The binder covers a helical surface on a bacterial DUF5082 domain-containing protein. Two stretches of the target, far apart in sequence, form this site, which mixes acidic side chains and lysines with leucines, alanines and glycines.

Target sequence: MGRAALQAQLHKLSKDFSTVTANILELESVKSTLSGVSTEITYELTDYDTVKTSYNLAGTSYEQETSNEEKLLKDASTKYEEHKTNTLSKLTIKIDELKSEAAGLRFGMNALSYEIANTEED

Starting nanobody (VHH): QGQLVESGGGLVQPGGSLRLSCADAGDNFAYRSMAWYRQAPGKERELVARISYDGSTKYADFVKGRFTISRDNAKSTLYLQMNSLKPEDTAMYYCARGLGGLEGANYWGQGTRVTVSA

Computed backbone of the complex, before any changes:
């Protein structure tokens, strides 16, 4: 392969390397942002204990509905945390795959650069 | 830049075998990591197996030793040997130049269909 053809191949690998590297940076940014997203869902009844005690609502449907709502919110928060964890895992796997791709492209760029240096001008 | 052309798909009974091939007409096959992906109807495309430029391999968990990826750099050809095929392996199988970081006709084949049914 002549020097001009080798340089064209190097250029192609270099462009692909730049694209893959940019995608890695973008996905790492997305992963970092997602890692900081809260999955906690809170619900507060103002003066819940005071209302319950003052109006003798222990064991009533008021207390039962309030407890049910707290359980539903906790369950929803748990499901959000599971989804967040799964998404972070998928991002990590994809980032690692792209890093492996970038390493292969870099190896090819280094090999072609060496070959070009040892090839006469066309 | 060359096209990626898959072949070897077809209809096969459960427990059967197929060998997929992917011819790469490009000039730099030996420097590329290569992969097989699959996509069943209504599902997202998923990695099946990859082989790095240095020959190291990695398989999706669902492969469980049934498939073997290999490459022949002298022929610029990627292979997937699929044994012990199951109905859930039914999908369009795609050859990829790279590990999914690049898009377009220069990096993905058109696919070959594998159907596993009684």
């Amino acid at each position: 392969m002549g020097r001009a053809a080798l340089q064209a191949q190097l250029h192609k690998l270099s462009k692909d390397f730049s694209t893959v590297t940019a995608n890695i940076l973008e996905l790492e940014s997305v992963k970092s942002t997602l890692s900081g997203v809260s999955t906690e869902i809170t619900y507060e009844l103002t003066d819940y204990d005071t209302v319950k005690t003052s109006y003798n609502l222990a064991g009533t449907s008021y207390e039962q509905e309030t407890s049910n709502e707290e359980k539903l919110l906790k369950d929803a928060s748990t499901k959000y945390e599971e989804h967040k964890t799964n998404t972070l895992s998928k991002l990590t796997i994809k980032i690692d795959e792209l890093k492996s791709e970038a390493a292969g492209l870099r190896f090819g760029m280094n090999a072609l650069s060496y070959e070009i240096a040892n090839t006469e001008e066309d | 830049q060359g096209q990626l052309v898959e072949s070897g798909g077809g209809l096969v009974q459960p427990g059967g075998s197929l060998r997929l091939s992917c011819a790469d007409a490009g000039d730099n096959f030996a420097y590329r990591s290569m992969a097989w992906y699959r996509q069943a109807p209504g599902k997202e495309r998923e990695l099946v197996a990859r082989i790095s430029y240095d020959g190291s391999t990695k398989y999706a968990d669902f492969v469980k030793g049934r498939f073997t990826i290999s490459r022949d750099n002298a022929k610029s050809t990627l292979y997937l040997q699929m044994n012990s095929l199951k109905p859930e392996d039914t999908a369009m199988y795609y050859c990829a130049r790279g590990l999914g970081g690049l898009e377009g006709a220069n990096y993905w084949g058109q696919g070959t269909r594998v159907t596993v049914s009684a």

All structures and outcomes here come from computer predictions of the complex, and nothing is measured. Numbering runs sequentially along each chain, with no antibody scheme.

The starting design is the first lead. Its CDR1 offers Arg32 to target Asp16, its Tyr31 and Tyr53 lie along the target from Gly104 to Leu112, and its CDR3 reaches both stretches.

## Round 1: R32S+S52G

Scoring of R32S+S52G against the target places it below the current lead. Binder Arg32 forms a salt bridge with target Asp16 and rests against Leu105, and the short serine does neither. In CDR2, glycine gives up a faint contact with target Ser100. The lost charge pair is the likelier cause, though the substitutions are not separated.

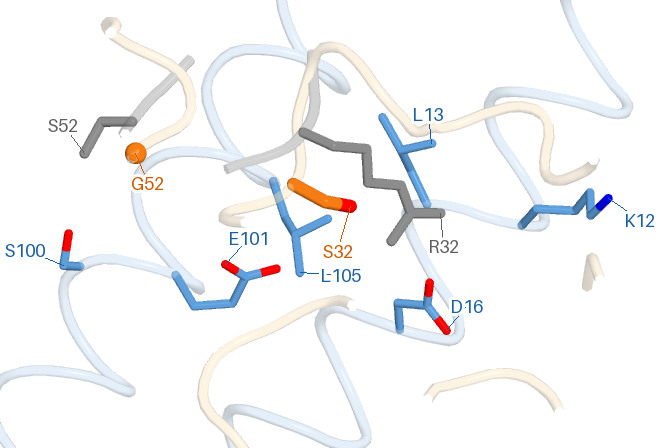
R32S+S52G near target Asp16, Ser100 and Leu105, with old side chains in gray, new ones in orange and target residues in blue. These views use one predicted model apiece and draw its polar contacts as dashes; the description keeps to bonds found in a majority of the models.

## Round 2: Y31F

In silico, Y31F should not alter affinity for the target. Without its hydroxyl, the CDR1 ring still lies on target Ala111 and Leu112, though no longer on Gly108. The ring alone seems sufficient in this setting, and the lead keeps tyrosine.

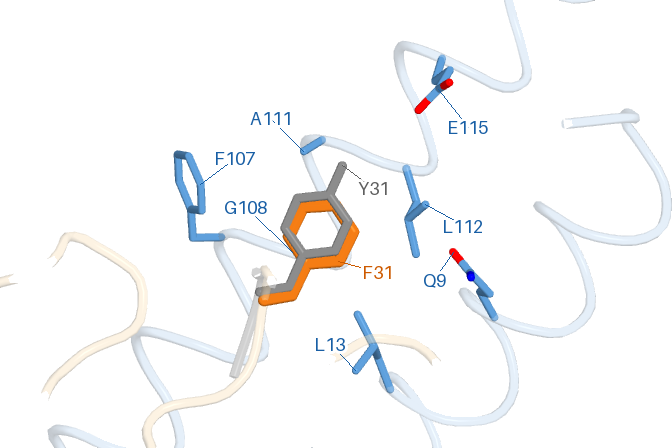
Y31F beside target Gly108, Ala111 and Leu112.

## Round 3: N28L+G101F

N28L+G101F likely leaves modelled complex formation unaffected. Binder Leu28 settles against target Gln9 and Leu13. In CDR3, Phe101 meets target Lys94, Glu97 and Leu98, but the glycine's backbone hydrogen bonds to target Asn23 and Glu101 disappear. Added packing may simply offset lost polar contacts.

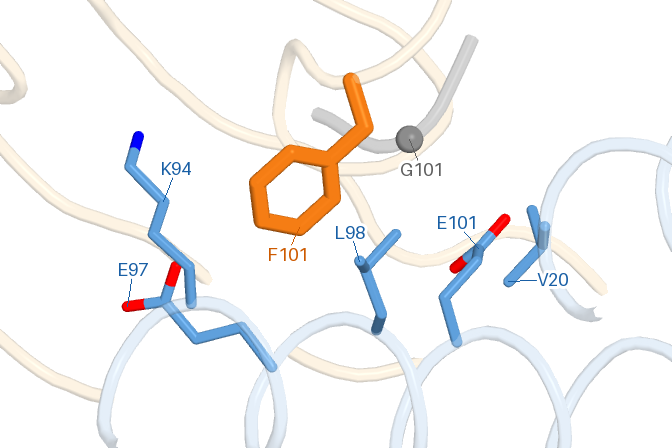
G101F among target Lys94, Glu97, Leu98 and Glu101.

## Round 4: L99K

L99K scores level with the current lead. Binder Leu99 lies against target Ser100 and Glu101, whereas lysine only grazes the surface. The nanobody shifts, and the hydrogen bond to target Asn23 passes from binder Gly101 to Gly100, so the loop appears able to compensate.

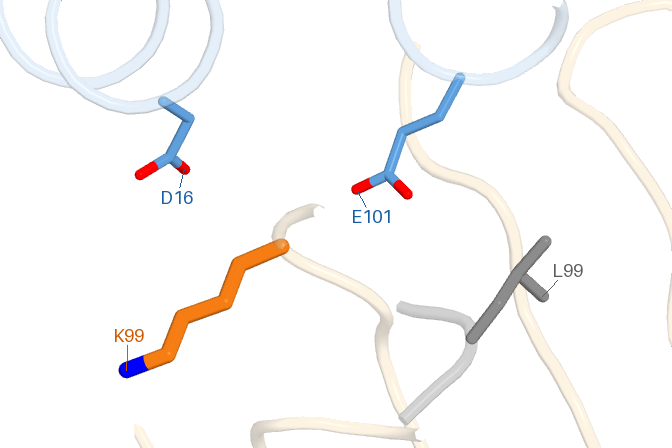
L99K near target Asp16 and Glu101, with the old binder laid onto the new pose.

## Round 5: L102Q

Predicted affinity is about unchanged by L102Q. The polar glutamine gives up most of this CDR3 leucine's packing on target Asp16, Thr19 and Val20, and the loop loses backbone hydrogen bonds. A new salt bridge from binder Arg50 to target Glu97 may make up the difference.

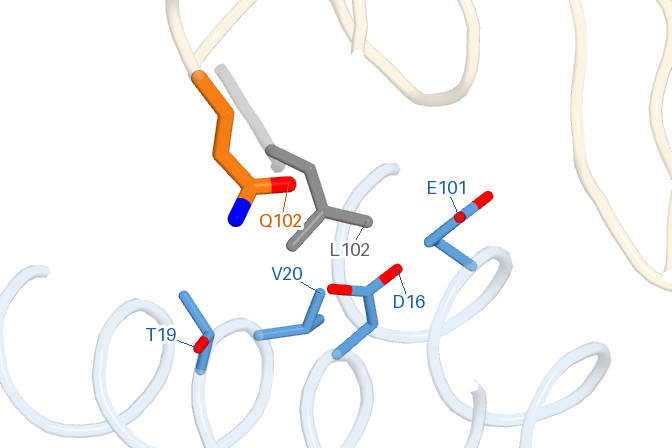
L102Q facing target Asp16, Thr19 and Val20.

## Round 6: L102M

L102M is expected to make little difference to complex formation. Methionine, also hydrophobic, keeps contact with target Asp16 and Thr19 but lets go of Val20. In the starting design, binder position 102 seems tolerant of similarly sized neutral side chains.

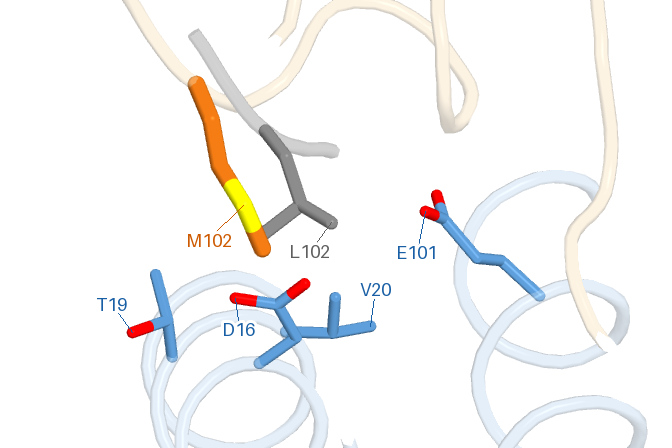
L102M facing target Asp16, Thr19 and Val20.

## Round 7: G98L+L99I

Scoring puts G98L+L99I above the current lead, and both substitutions are carried forward. Neither new CDR3 side chain does more than brush the target, so the benefit is probably indirect. Binder Gly100 takes over backbone hydrogen bonding from Gly101, binder Leu102 reaches target Asn23, and binder Arg50 meets target Glu97.

Replacing a flexible glycine and adding a beta-branched isoleucine both restrict a backbone, which could favor this loop arrangement. Neither substitution can be credited alone.

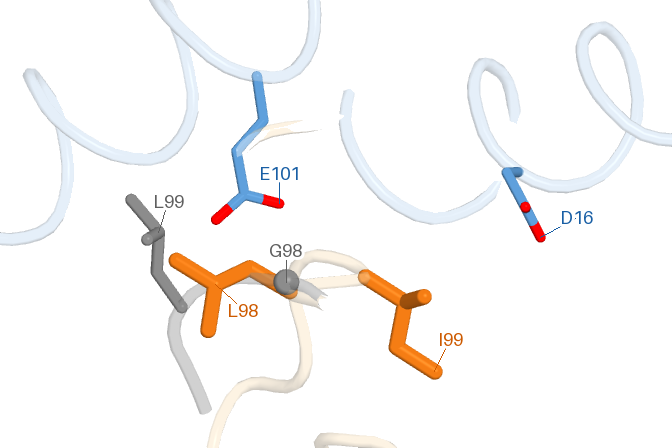
G98L+L99I near target Asp16 and Glu101, with the old binder laid onto the new pose.

## Round 8: N28L+G100W

In silico, N28L+G100W should lower affinity sharply. Binder Leu28 trades a hydrogen bond to the backbone of target Gln9 for more packing. Binder Trp100 covers target Thr19 and Val20, but loses the glycine's backbone bond to target Glu101. Since N28L was part of a neutral pair earlier, the bulky tryptophan is the stronger suspect.

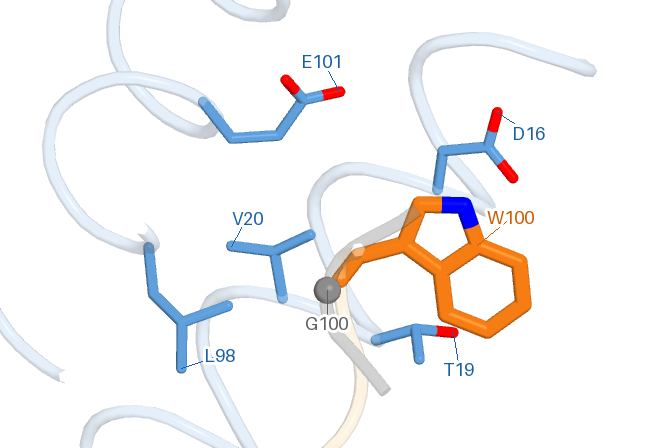
G100W beside target Thr19, Val20 and Glu101.

## Round 9: G100I+L102Y

G100I+L102Y likely disfavors complex formation in the model. Binder Ile100 touches target Val20 but lacks the backbone bonds to Asn23 and Glu101. Binder Leu102 sits on target Asn23 and Leu27 in the current lead, while tyrosine finds no stable partner. Either loss could be responsible.

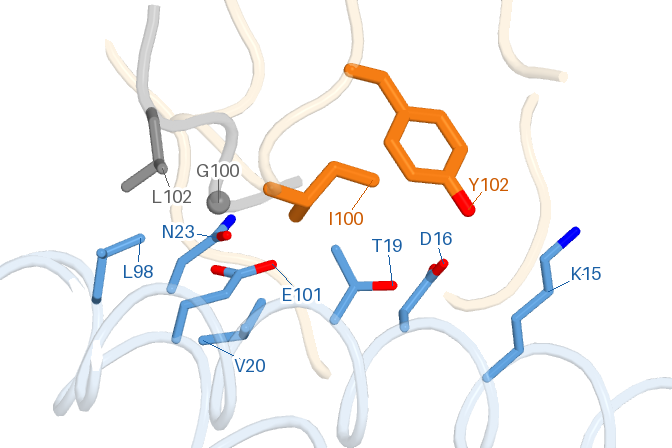
G100I+L102Y near target Val20, Asn23 and Glu101.

## Round 10: Y31F

On this background, Y31F scores below the current lead. Both rings contact target Leu13, Phe107 and Gly108, so local packing does not explain the drop. Elsewhere, binder Asp27 loses its salt bridge to target Lys12, and target Glu101 changes partners. A substitution that is neutral in one design need not stay neutral in another.

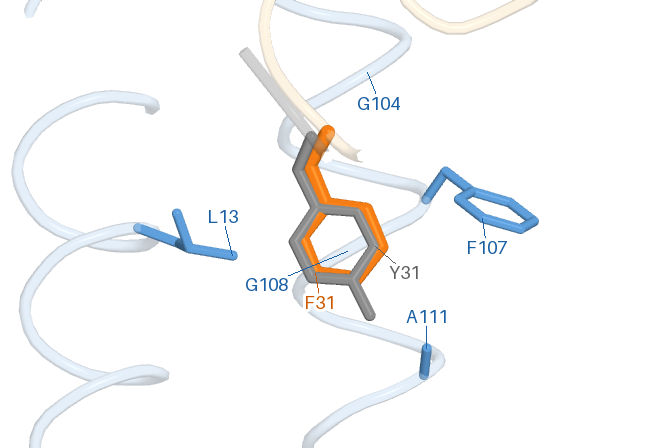
Y31F among target Leu13, Phe107 and Gly108.

## Round 11: I99N

I99N is predicted to lower affinity. Both side chains only skim the target, but with asparagine the bridge from binder Asp27 to target Lys12 is gone, and binder Arg32 sits near that like-charged lysine. Isoleucine may matter more for positioning the binder than for direct contact.

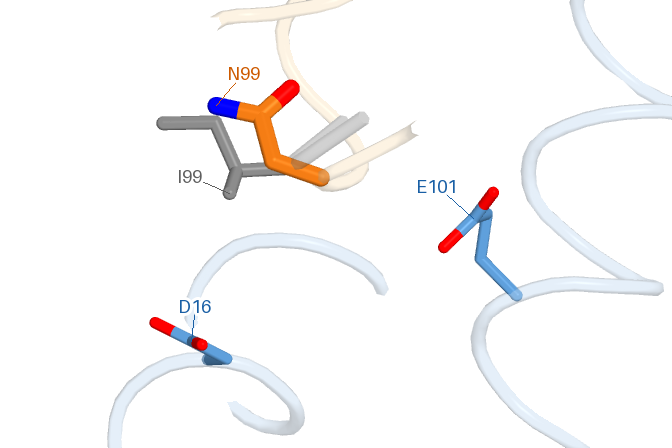
I99N near target Asp16 and Glu101.

## Round 12: G100L

G100L is expected to disfavor complex formation. Leucine makes only a glancing contact with target Asn23, and the backbone hydrogen bonds to Asn23 and Glu101 vanish. This single substitution supports what the tryptophan and isoleucine variants suggest: having no side chain probably lets the CDR3 backbone reach both partners.

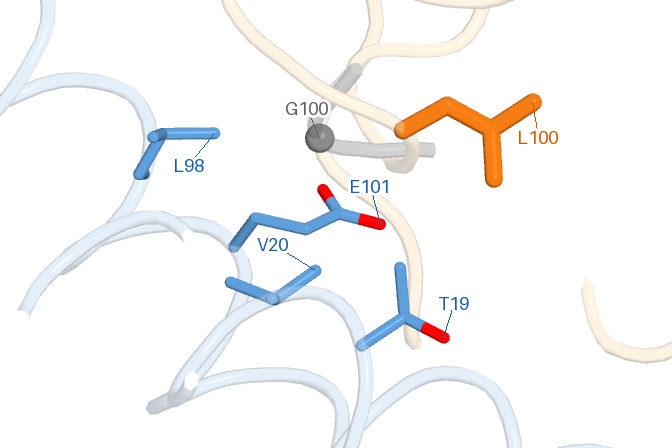
G100L beside target Thr19, Val20, Leu98 and Glu101.

## Round 13: I99L+G104D

Scoring of I99L+G104D places it below the current lead. Binder position 104 stays off the target with either residue, and Leu99 makes only light contact. As with I99N, target Lys12 loses binder Asp27 and has binder Arg32 close by. That resemblance points to the loss of isoleucine, although the added charge may contribute.

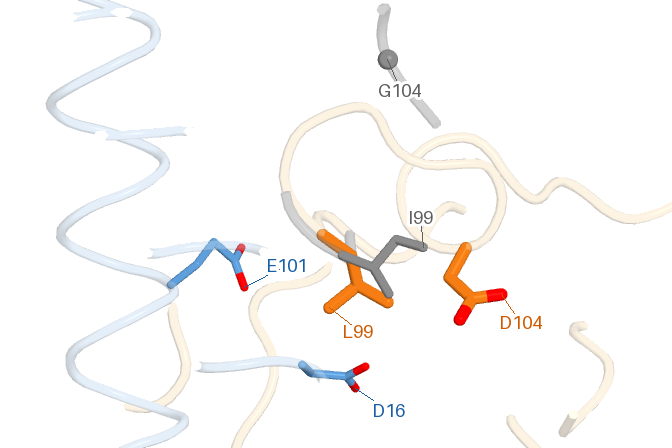
I99L+G104D with target Asp16 and Glu101.

## Round 14: Y31S+Y53M

In silico, Y31S+Y53M should greatly reduce affinity. In the current lead, Tyr31 covers target Leu13, Phe107 and Gly108, and Tyr53 covers target Ala103, Gly104 and Phe107. Helical glycines leave shallow patches that suit flat rings, and removing both tyrosines plausibly forfeits that fit. The variant cannot be placed reliably, so its own contacts are unknown.

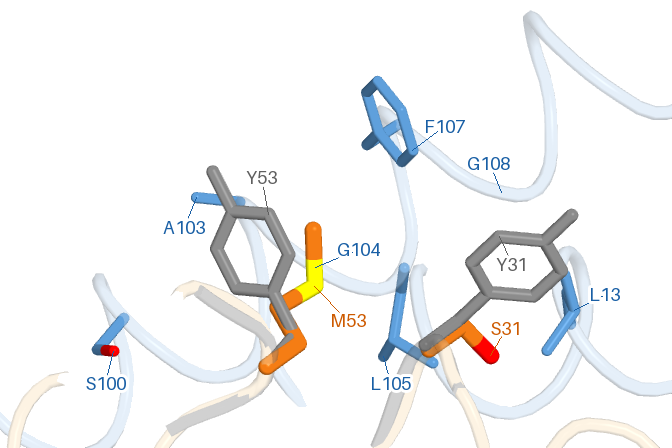
Y31S+Y53M laid onto the earlier design's pose, near target Leu13, Gly104, Phe107 and Gly108.

## Round 15: S33E

S33E likely favors modelled complex formation, and it joins the lead. The CDR1 serine hardly reaches target Ser100 and Glu101, whereas the longer glutamate lies against both and hydrogen bonds to Ser100. Binder Arg50 also gains a salt bridge with target Asp96. Reach and hydrogen bonding apparently outweigh any repulsion from this acidic patch.

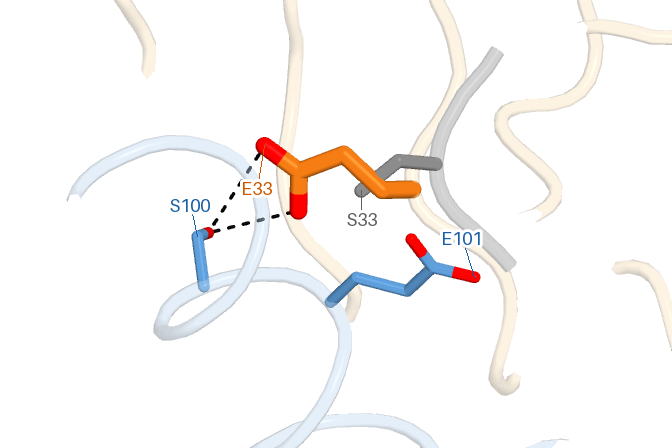
S33E beside target Ser100 and Glu101.

## Round 16: R32Y

R32Y scores far below the current lead, and the prediction gives no trustworthy placement. A neutral ring cannot replace the salt bridge from binder Arg32 to target Asp16. Together with the serine variant, this suggests that the position needs a long, positive side chain.

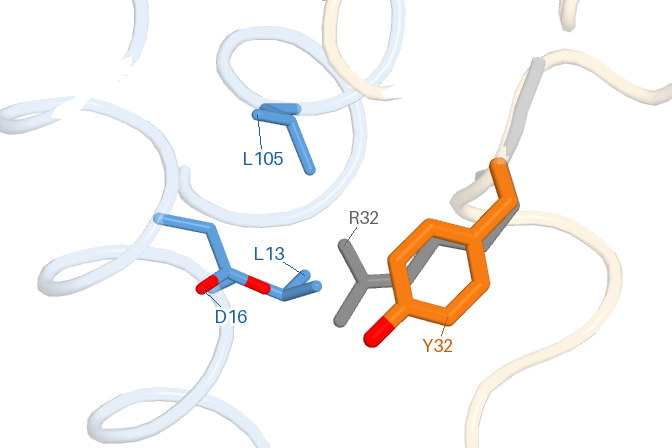
R32Y laid onto the earlier design's pose, near target Leu13, Asp16 and Leu105.

## Round 17: Y53L+G101Q

Computed affinity falls steeply with Y53L+G101Q. Leucine removes the CDR2 ring from target Ala103, Gly104 and Phe107, while glutamine adds bulk where CDR3 passes target Asn23 and Lys94. The binding mode becomes uncertain, as in the other variant lacking Tyr53, but neither round isolates that residue.

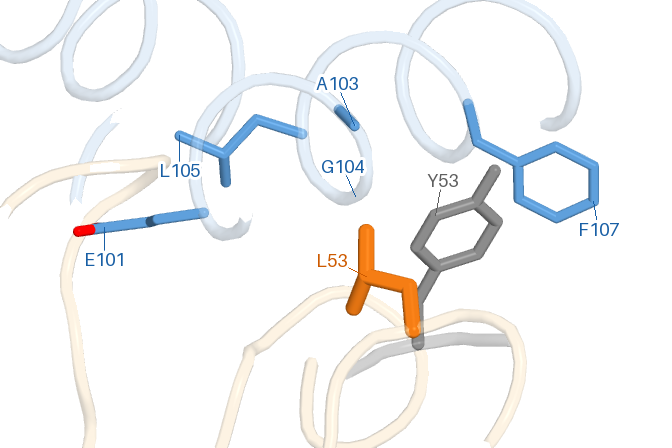
Y53L laid onto the earlier design's pose, near target Ala103, Gly104 and Phe107.

## Round 18: R50K

R50K is predicted to disfavor complex formation. Binder Arg50 pairs with target Asp96 while lying along Glu97. Lysine pairs with Glu97 instead, and binder Glu33 loses its packing on target Ser100 and Glu101. Charge alone seems insufficient, perhaps because arginine's longer reach and broad tip set the local geometry.

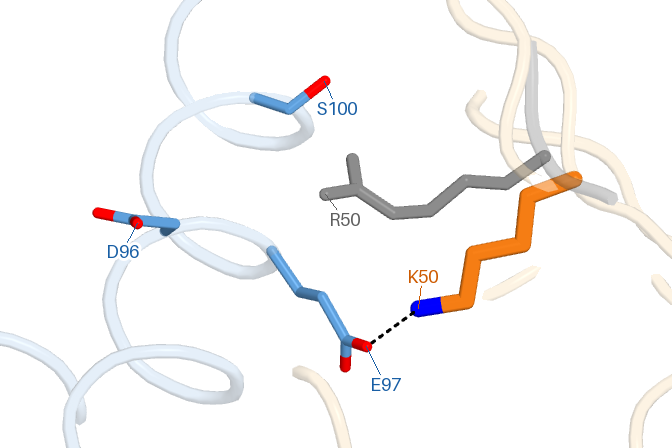
R50K near target Asp96, Glu97 and Ser100.

## Round 19: L102E

Scoring places L102E far below the current lead, with no dependable model of the complex. Binder Leu102 rests on target Asn23 and Leu27, where a carboxylate would face a hydrophobic side chain with target Glu26 and Glu97 nearby. The replacements tolerated earlier were uncharged, and were made when this position faced a different patch.

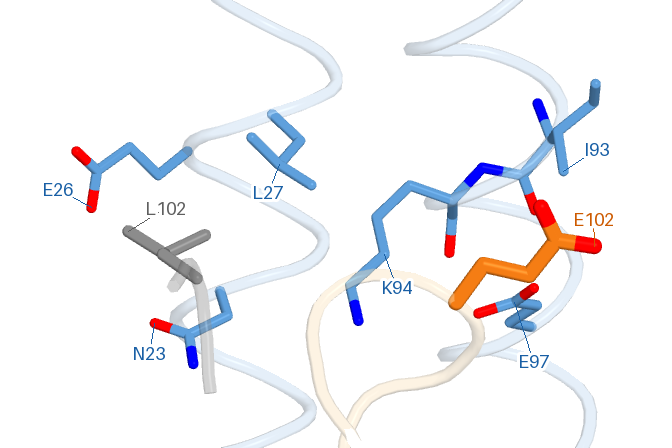
L102E laid onto the earlier design's pose, near target Asn23, Glu26, Leu27 and Glu97.

## The best design and what the target wants

The best design overall carries S33E+G98L+L99I: QGQLVESGGGLVQPGGSLRLSCADAGDNFAYREMAWYRQAPGKERELVARISYDGSTKYADFVKGRFTISRDNAKSTLYLQMNSLKPEDTAMYYCARLIGGLEGANYWGQGTRVTVSA

It ranks far above the start in predicted binding, and its modelled interface is moderately confident.

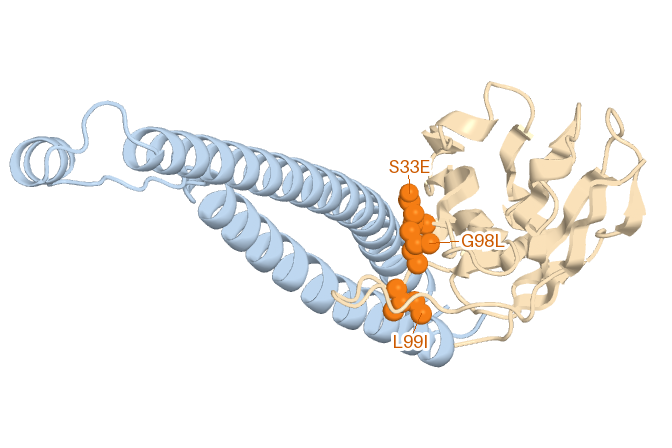
The whole final complex, with the target pale blue, the binder pale orange and the side chains of S33E+G98L+L99I as orange spheres.

The predictions favor tyrosines at binder positions 31 and 53, covering the helix around target Gly104, Phe107 and Gly108. They favor arginine at binder positions 32 and 50, paired with target Asp16 and Asp96, and glutamate at 33 to reach target Ser100. Binder Asp27 adds a salt bridge to target Lys12, though it is never varied.

In CDR3, they favor Leu98 with Ile99, probably for loop shape, glycine at 100 for backbone hydrogen bonds, and leucine at 102 against target Asn23 and Leu27. They argue against bulk at binder position 100, negative charge at 102, replacing either arginine, and stripping away the aromatic rings.